Target, the Bacillota sporulation protein YabP: MENKGSPLYQLTLTNREVLSATGVLQVESFDDSQIVAATKLGPLVIKGEGLHITHLNLEEGQLTLEGVVSGIQYVEDRKAKLKTRSKGIMDRLFK

Starting design, a 64-residue minibinder: SVSEAIRLANILLQEVLQGKLSEAEARAHYEAYYAQLTDEEEREFLEGQFRSLVRQIRWRDANQ

Predicted starting complex, target first:
């Protein structure tokens, strides 16, 4: 019923398989090897294999994903506008 | 814009995960938006996002 109230943002990882995050503003990329989300705590990058999102609620800012998680990183937010996303498309013409 | 494509992909994913849209309905929304785009970068980005969405849906269906 109660899940902490407004200012608490959480990231939980269970068995390296289920990751749940709050404070999620939007999901920038959701490939099977990488999920990138904009969050209230800064950009969040989840790396792994077989990743898939099982729950997303944009109004509550809730994201749950499953797979084999190999990395979890909040990226430094100085110029965190997912440069690899918006510019990466152009910079990756050779792929 | 890429920001709008990301928002659409997020809404479609959310609605599919909540059982409010089928894969076919999500594809229809994607194609309608895609048809309005003229910017190649936006088109390519949206294509990647939709491919990821379909993969998510099919994984869920196979693992029910």
């Amino acid at each position: 019923m109660e899940n902490k109230g407004s200012p608490l943002y959480q990231l939980t990882l269970t068995n390296r398989e289920v990751l749940s995050a709050t404070g999620v503003l939007q999901v920038e990329s959701f490939d099977d090897s990488q999920i990138v989300a904009a969050t209230k705590l800064g950009p969040l990058v989840i790396k792994g294999e077989g990743l898939h999102i099982t729950h997303l609620n944009l109004e509550e800012g809730q994201l749950t994903l499953e797979g084999v998680v190999s990395g979890i990183q909040y990226v430094e937010d100085r110029k965190a506008k997912l440069k690899t996303r918006s510019k990466g498309i152009m910079d990756r013409l050779f792929k | 814009s890429v920001s709008e494509a990301i928002r659409l992909a997020n809404i479609l994913l959310q609605e599919v995960l909540q059982g409010k849209l089928s894969e076919a309905e999500a594809r229809a929304h994607y194609e309608a938006y895609y048809a309005q785009l003229t910017d190649e970068e936006e088109r390519e980005f949206l294509e990647g996002q939709f491919r990821s969405l379909v993969r998510q849906i099919r994984w869920r269906d196979a693992n029910q």

The site lay mostly on YabP strands, spanning Gln26 to Asp31 and His52 to Leu58, and the binder met it with helices 1 and 3. All structures and binding outcomes here were computed, not measured.

The first candidate changed binder leucine 13 to glycine, removing a helix 1 side chain that rested against target Phe30, Ile53 and Leu56. The variant looked like a far worse binder in the prediction, and no reliable pose emerged. Glycine probably emptied a hydrophobic contact and loosened the helix.

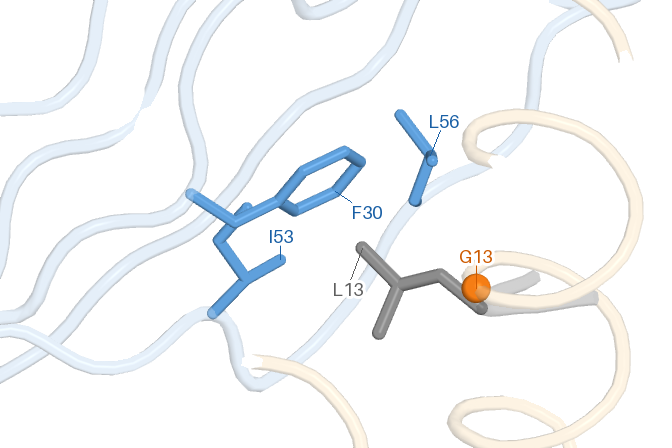
Leucine 13 to glycine, with the old side chain gray, the new residue orange, and target Phe30, Ile53 and Leu56 blue. Only one of the repeated predictions is pictured each time, with dashes for its possible hydrogen bonds; a bond that most other predictions lack is treated as absent in the text.

Next, leucine 13 to phenylalanine came with tryptophan 59 to serine, which removed a helix 3 ring lying against target His52. According to the prediction, the pair made the binder far worse at holding YabP. It could not be placed confidently; crowding at 13 and the missing ring at 59 were both plausible causes.

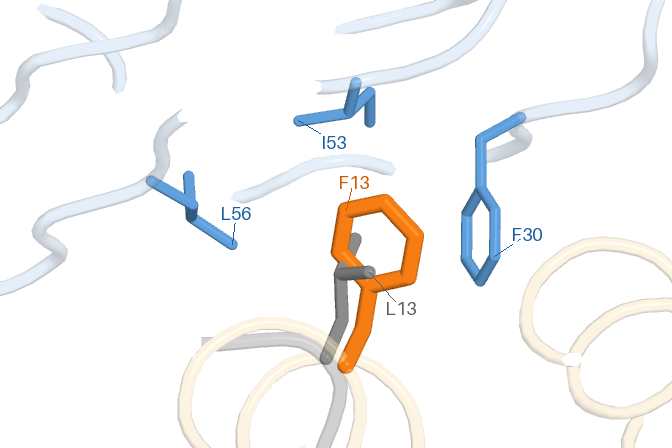
Leucine 13 to phenylalanine, overlaid on the earlier pose, with target Phe30, Ile53 and Leu56.

Glutamine 56 to phenylalanine replaced a helix 3 residue that touched target Phe30, His52 and Ile53 and hydrogen-bonded to that isoleucine's backbone. Basically, it pushed predicted binding downward. The ring kept only the His52 contact, suggesting that hydrophobic bulk could not replace the amide's bond.

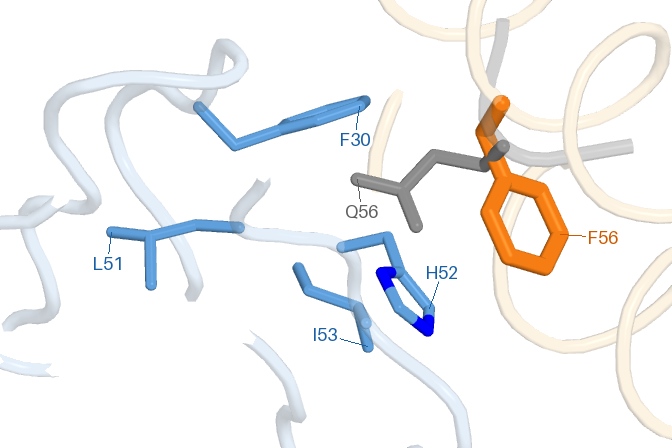
Glutamine 56 to phenylalanine near target Phe30, His52 and Ile53.

Serine 3 to alanine altered a helix 1 position with no lasting target contact. Predicted binding stayed put. Alanine made no contact either, and the starting design remained the parent sequence.

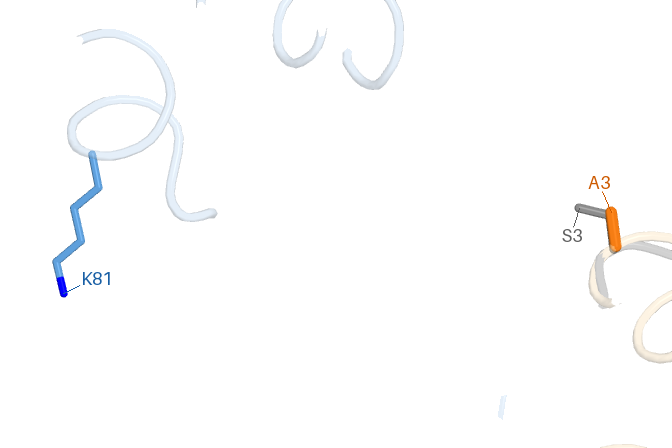
Serine 3 to alanine, with target Lys81.

Leucine 17 to asparagine, glutamate 41 to tyrosine and glutamine 56 to aspartate came together. Leu17 had covered target Ile53, Thr54 and His55, Gln56 supplied its backbone bond, and Glu41 was off the interface. The model suggested a far less potent binder, with no dependable pose. Losing both the leucine's packing and the glutamine's hydrogen-bond donor may have been too much.

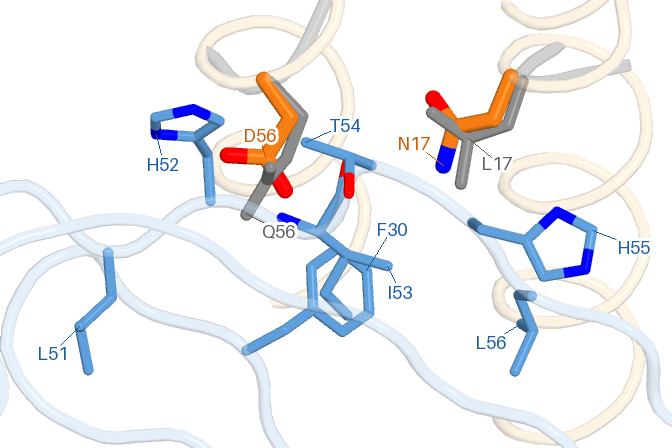
Glutamine 56 to aspartate and leucine 17 to asparagine, overlaid on the earlier pose, with target Phe30 and Leu51 to Leu56.

Isoleucine 6 to arginine was paired with glutamine 18 to glutamate. Ile6 had leaned on target Gln26 and Glu28, while Gln18 bonded to the backbone of target Leu56. The pair was predicted to weaken binding. Arg6 gained a salt bridge and a backbone bond with Glu28, but binder Gln49 lost its own bond there and Glu18 only grazed Leu56. Those losses apparently outweighed the new charge pair.

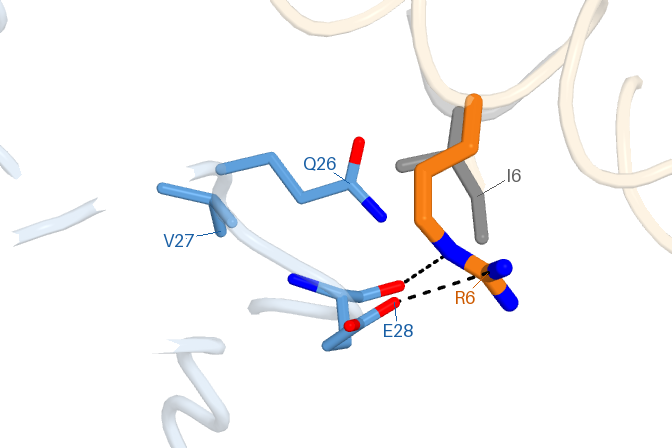
Isoleucine 6 to arginine beside target Gln26, Val27 and Glu28.

Serine 52 to alanine and tryptophan 59 to tyrosine followed. Ser52 had hydrogen-bonded to target Asp31 and the Phe30 backbone, and Trp59 had touched target His52. The modelled variant looked neither better nor worse and was not kept. Ala52 still met Phe30, Tyr59 met His52, and binder Gln56 picked up a Phe30 backbone bond, perhaps compensating.

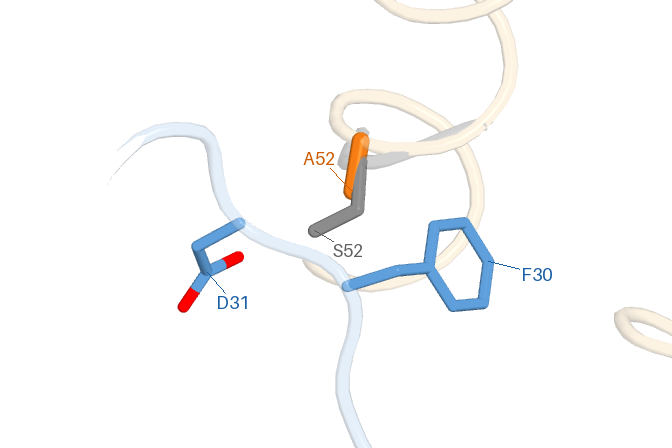
Serine 52 to alanine beside target Phe30 and Asp31.

Another candidate combined serine 3 to glutamate, glutamate 47 to arginine and leucine 53 to isoleucine. Only Leu53 had touched the target, at Phe30. By the prediction, this binder held YabP better, and it became the parent sequence. The isoleucine kept that contact, while binder Gln56 gained a bond to the Phe30 backbone and Trp59 one to target His52. Glu3 and Arg47 stayed off the target, and no single swap could be credited.

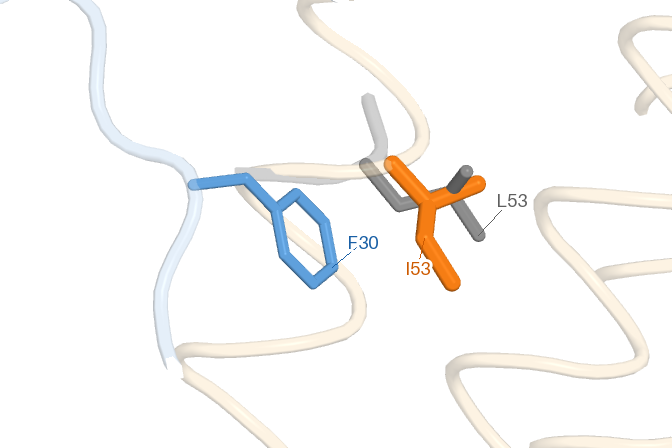
Leucine 53 to isoleucine beside target Phe30.

Leucine 17 to lysine and glutamine 56 to methionine changed the residue covering target Ile53 to His55 and the one bonding to the target's Phe30 and Ile53 backbones. They pushed computed binding sharply downward and left no trustworthy pose. Lysine likely put charge on a hydrophobic patch, and methionine lacked the amide for those bonds.

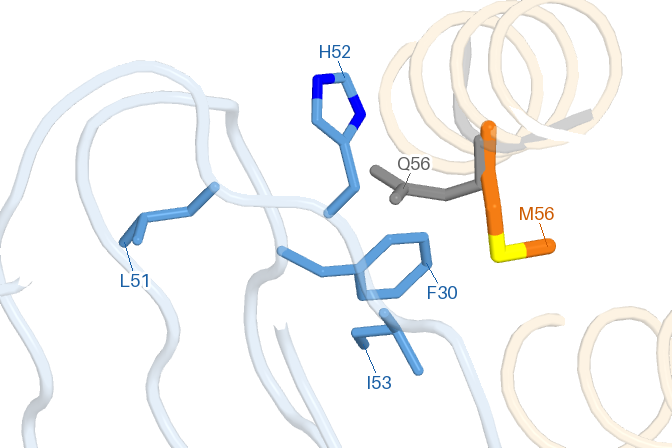
Glutamine 56 to methionine, overlaid on the earlier pose, with target Phe30, His52 and Ile53.

Then came isoleucine 6 to arginine, valine 54 to leucine and tryptophan 59 to histidine. Ile6 had met target Gln26 and Glu28, Trp59 had met His52 and Thr54, and Val54 had no steady partner. Predicted binding went down a long way. Arg6 kept both neighbours without a salt bridge, His59 kept only His52 packing, and binder Ser52 and Gln56 each lost a hydrogen bond. The smaller ring may have contributed.

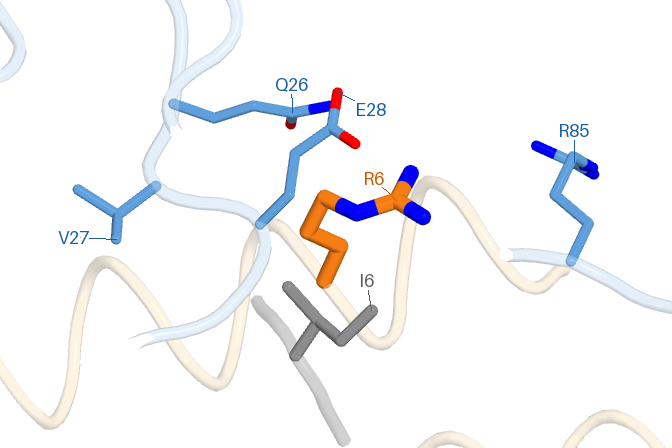
Isoleucine 6 to arginine, with target Gln26, Val27, Glu28 and Arg85.

Glutamine 18 to glutamate and tryptophan 59 to phenylalanine replaced the residues bonding to the target's Leu56 backbone and His52. The model suggested a less potent binder. Glu18 hardly reached Leu56, and Phe59 touched His52 without bonding, probably because neither new side chain normally donates a hydrogen bond.

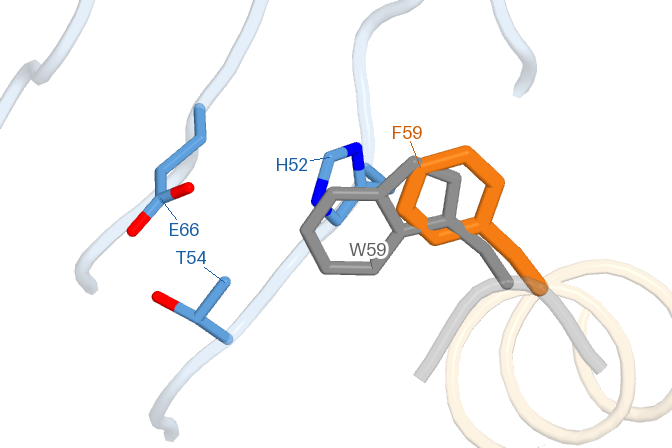
Tryptophan 59 to phenylalanine near target His52, Thr54 and Glu66.

Leucine 17 to methionine came with arginine 55 to glutamate. Leu17 had spanned target Ile53 to His55, while Arg55 only brushed Asp31, Asp32 and His52. Binding was predicted to be about unchanged, so the parent sequence stood. Met17 lay against target Ile53 and Leu56, and Glu55 bonded to His52. Methionine seemed to preserve the hydrophobic cover.

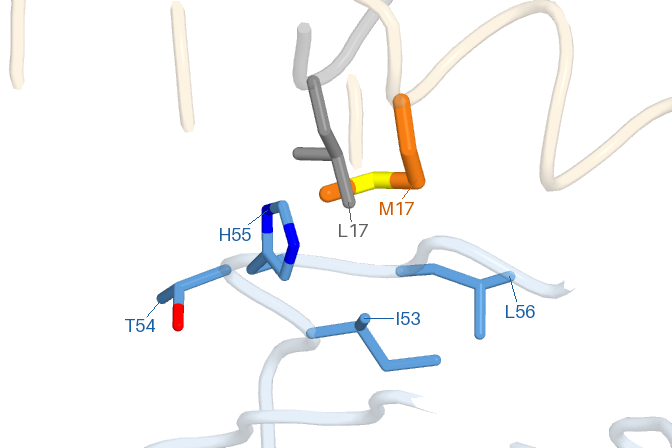
Leucine 17 to methionine beside target Ile53 to Leu56.

Glutamate 42 to aspartate shortened a helix 3 side chain with no steady target contact. The variant looked like a better binder in the model and was carried forward. Asp42 made no contact either, but binder Gln49 and Ser52 gained bonds to the target's Phe30 backbone as three other hydrogen bonds disappeared. The contacts did not clearly explain the gain.

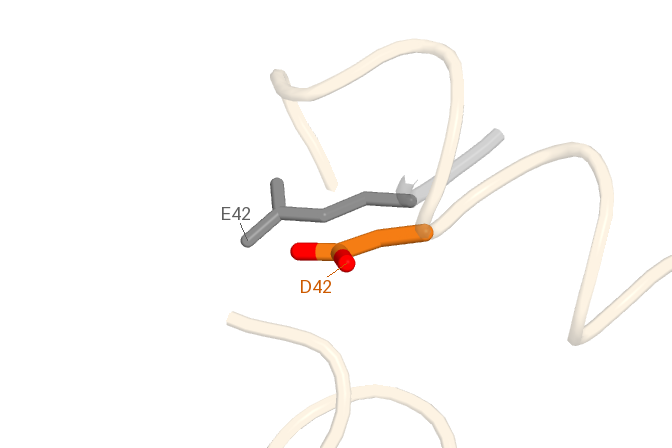
Glutamate 42 to aspartate, with no target residue close enough to draw.

Serine 52 to tyrosine enlarged a residue that touched target Phe30 and bonded to its backbone. According to the prediction, the binder's hold got worse. Tyr52 lay against target Phe30 and Asp31 without that bond, suggesting that the ring was too bulky for this close approach.

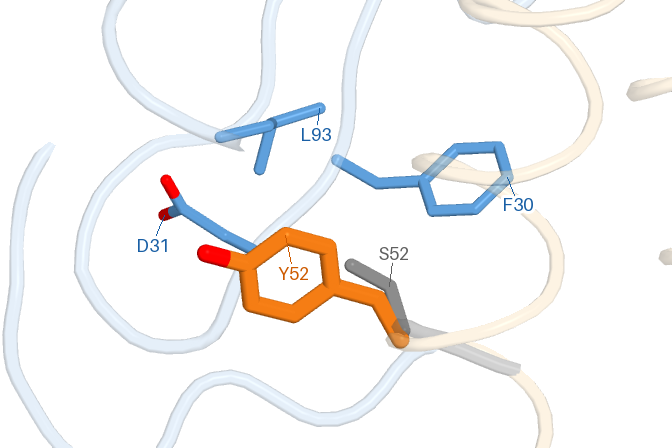
Serine 52 to tyrosine near target Phe30 and Asp31, with the old binder overlaid on the new pose.

Isoleucine 53 to leucine and tryptophan 59 to phenylalanine altered residues touching target Phe30 and His52, respectively. Together they pushed modelled binding far downward. Both contacts survived, but binder Gln18 lost its bond to target Leu56, and Gln49 moved its backbone bond from target Phe30 to Glu28. The smaller ring may have changed how the helices sat.

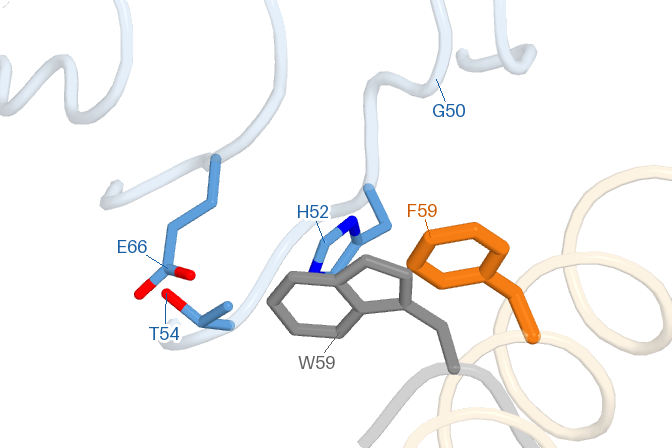
Tryptophan 59 to phenylalanine, with target Gly50, His52, Thr54 and Glu66.

Isoleucine 53 to leucine, facing target Phe30, was also tried with glycine 19 to leucine, off the interface in helix 1. Predicted binding went up, and this became the parent sequence. Leu53 still met Phe30, while binder Leu17 reached target Leu56 and Ser52 reached Asp31. Leu19 made no steady contact, so it may have stabilized the helix, though it was never tested alone.

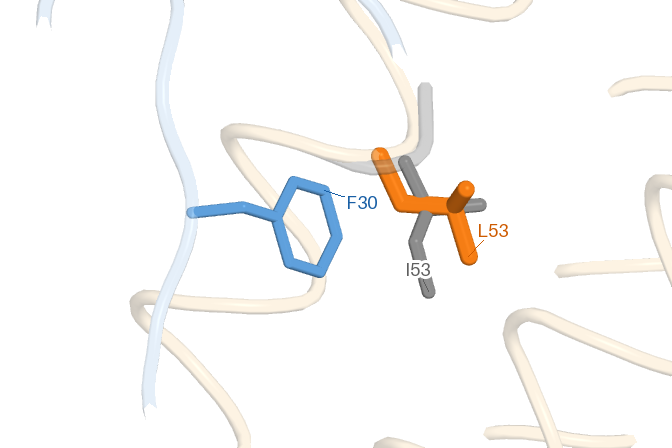
Isoleucine 53 to leucine beside target Phe30.

Isoleucine 6 to asparagine and phenylalanine 45 to lysine replaced residues that touched target Gln26 and grazed Glu28, respectively. The calculation pointed to a less potent binder. Asn6 bonded to both and Lys45 to the Glu28 backbone, but binder Gln49 left target Ser29 and Phe30. The new polar contacts were apparently a poor trade.

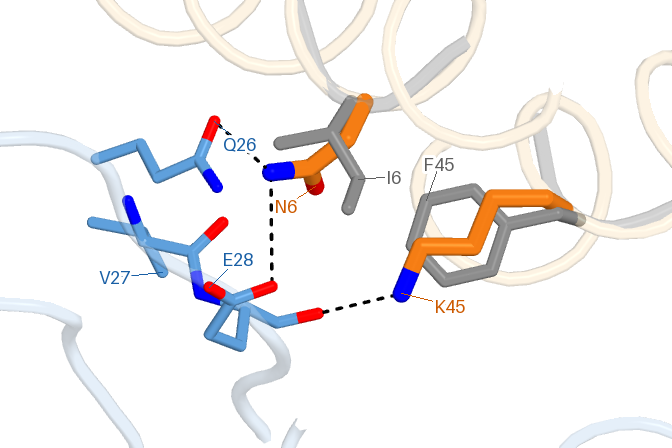
Isoleucine 6 to asparagine and phenylalanine 45 to lysine near target Gln26 to Glu28, with the old binder overlaid on the new pose.

Leucine 13 to tryptophan, leucine 17 to glutamine and glutamine 49 to tryptophan were combined. On the target, Leu13 had touched Phe30 and Leu56, Leu17 had covered Ile53 to Leu56, and Gln49 had held Ser29 and Phe30. The trio was predicted to weaken binding greatly. The pose shifted, with both tryptophans reaching Phe30, but Gln17 lost contact and binder Asn10 lost its bond to target Val27. Extra bulk and lost hydrophobic cover probably displaced the binder.

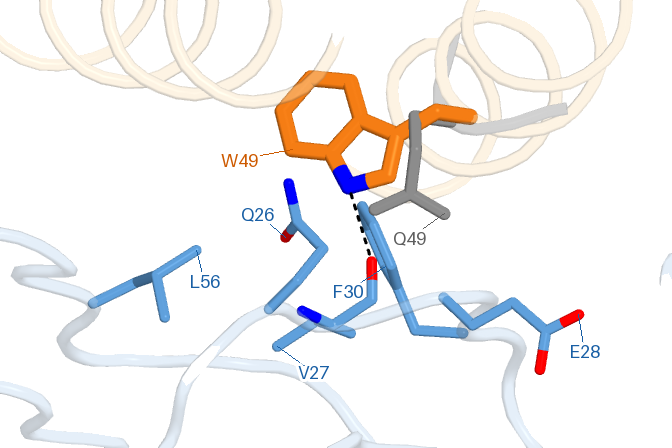
Glutamine 49 to tryptophan near target Val27, Glu28 and Phe30, with the old binder overlaid on the new pose.

The best design carried serine 3 to glutamate, glycine 19 to leucine, glutamate 42 to aspartate and glutamate 47 to arginine, with position 53 back at leucine. Its interface was confidently modelled, and it was predicted to bind far better than the start.

Final sequence: SVEEAIRLANILLQEVLQLKLSEAEARAHYEAYYAQLTDEEDREFLRGQFRSLVRQIRWRDANQ

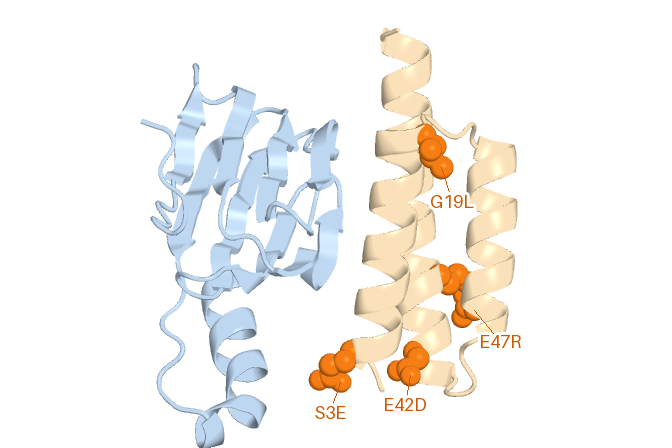
The final complex, with YabP pale blue, the binder pale orange and side chains that differ from the start as orange spheres.

Overall, the predictions favored aliphatic side chains over target Phe30, Ile53 and Leu56: leucine at binder position 13, leucine or possibly methionine at 17, and leucine or isoleucine at 53. Around that core they favored neutral polar residues bonding to the target backbone, with binder Asn10 reaching Val27, Gln14 reaching Leu58, Gln18 reaching Leu56, Gln49 and Ser52 reaching Phe30, and Gln56 reaching Ile53. Binder Ile6 and Trp59 covered the ends of the site, although tyrosine at 59 was tolerated alongside alanine at 52.

They disfavored glycine at 13 and aromatic rings at 52 or 56. On evidence from combined swaps only, they also disfavored large rings at 13, polar or charged residues at 6 or 17, glutamate at 18, and serine, histidine or phenylalanine at 59. Every lasting change lay outside the direct contacts, so the predictions favored keeping this interface and tuning the helices around it.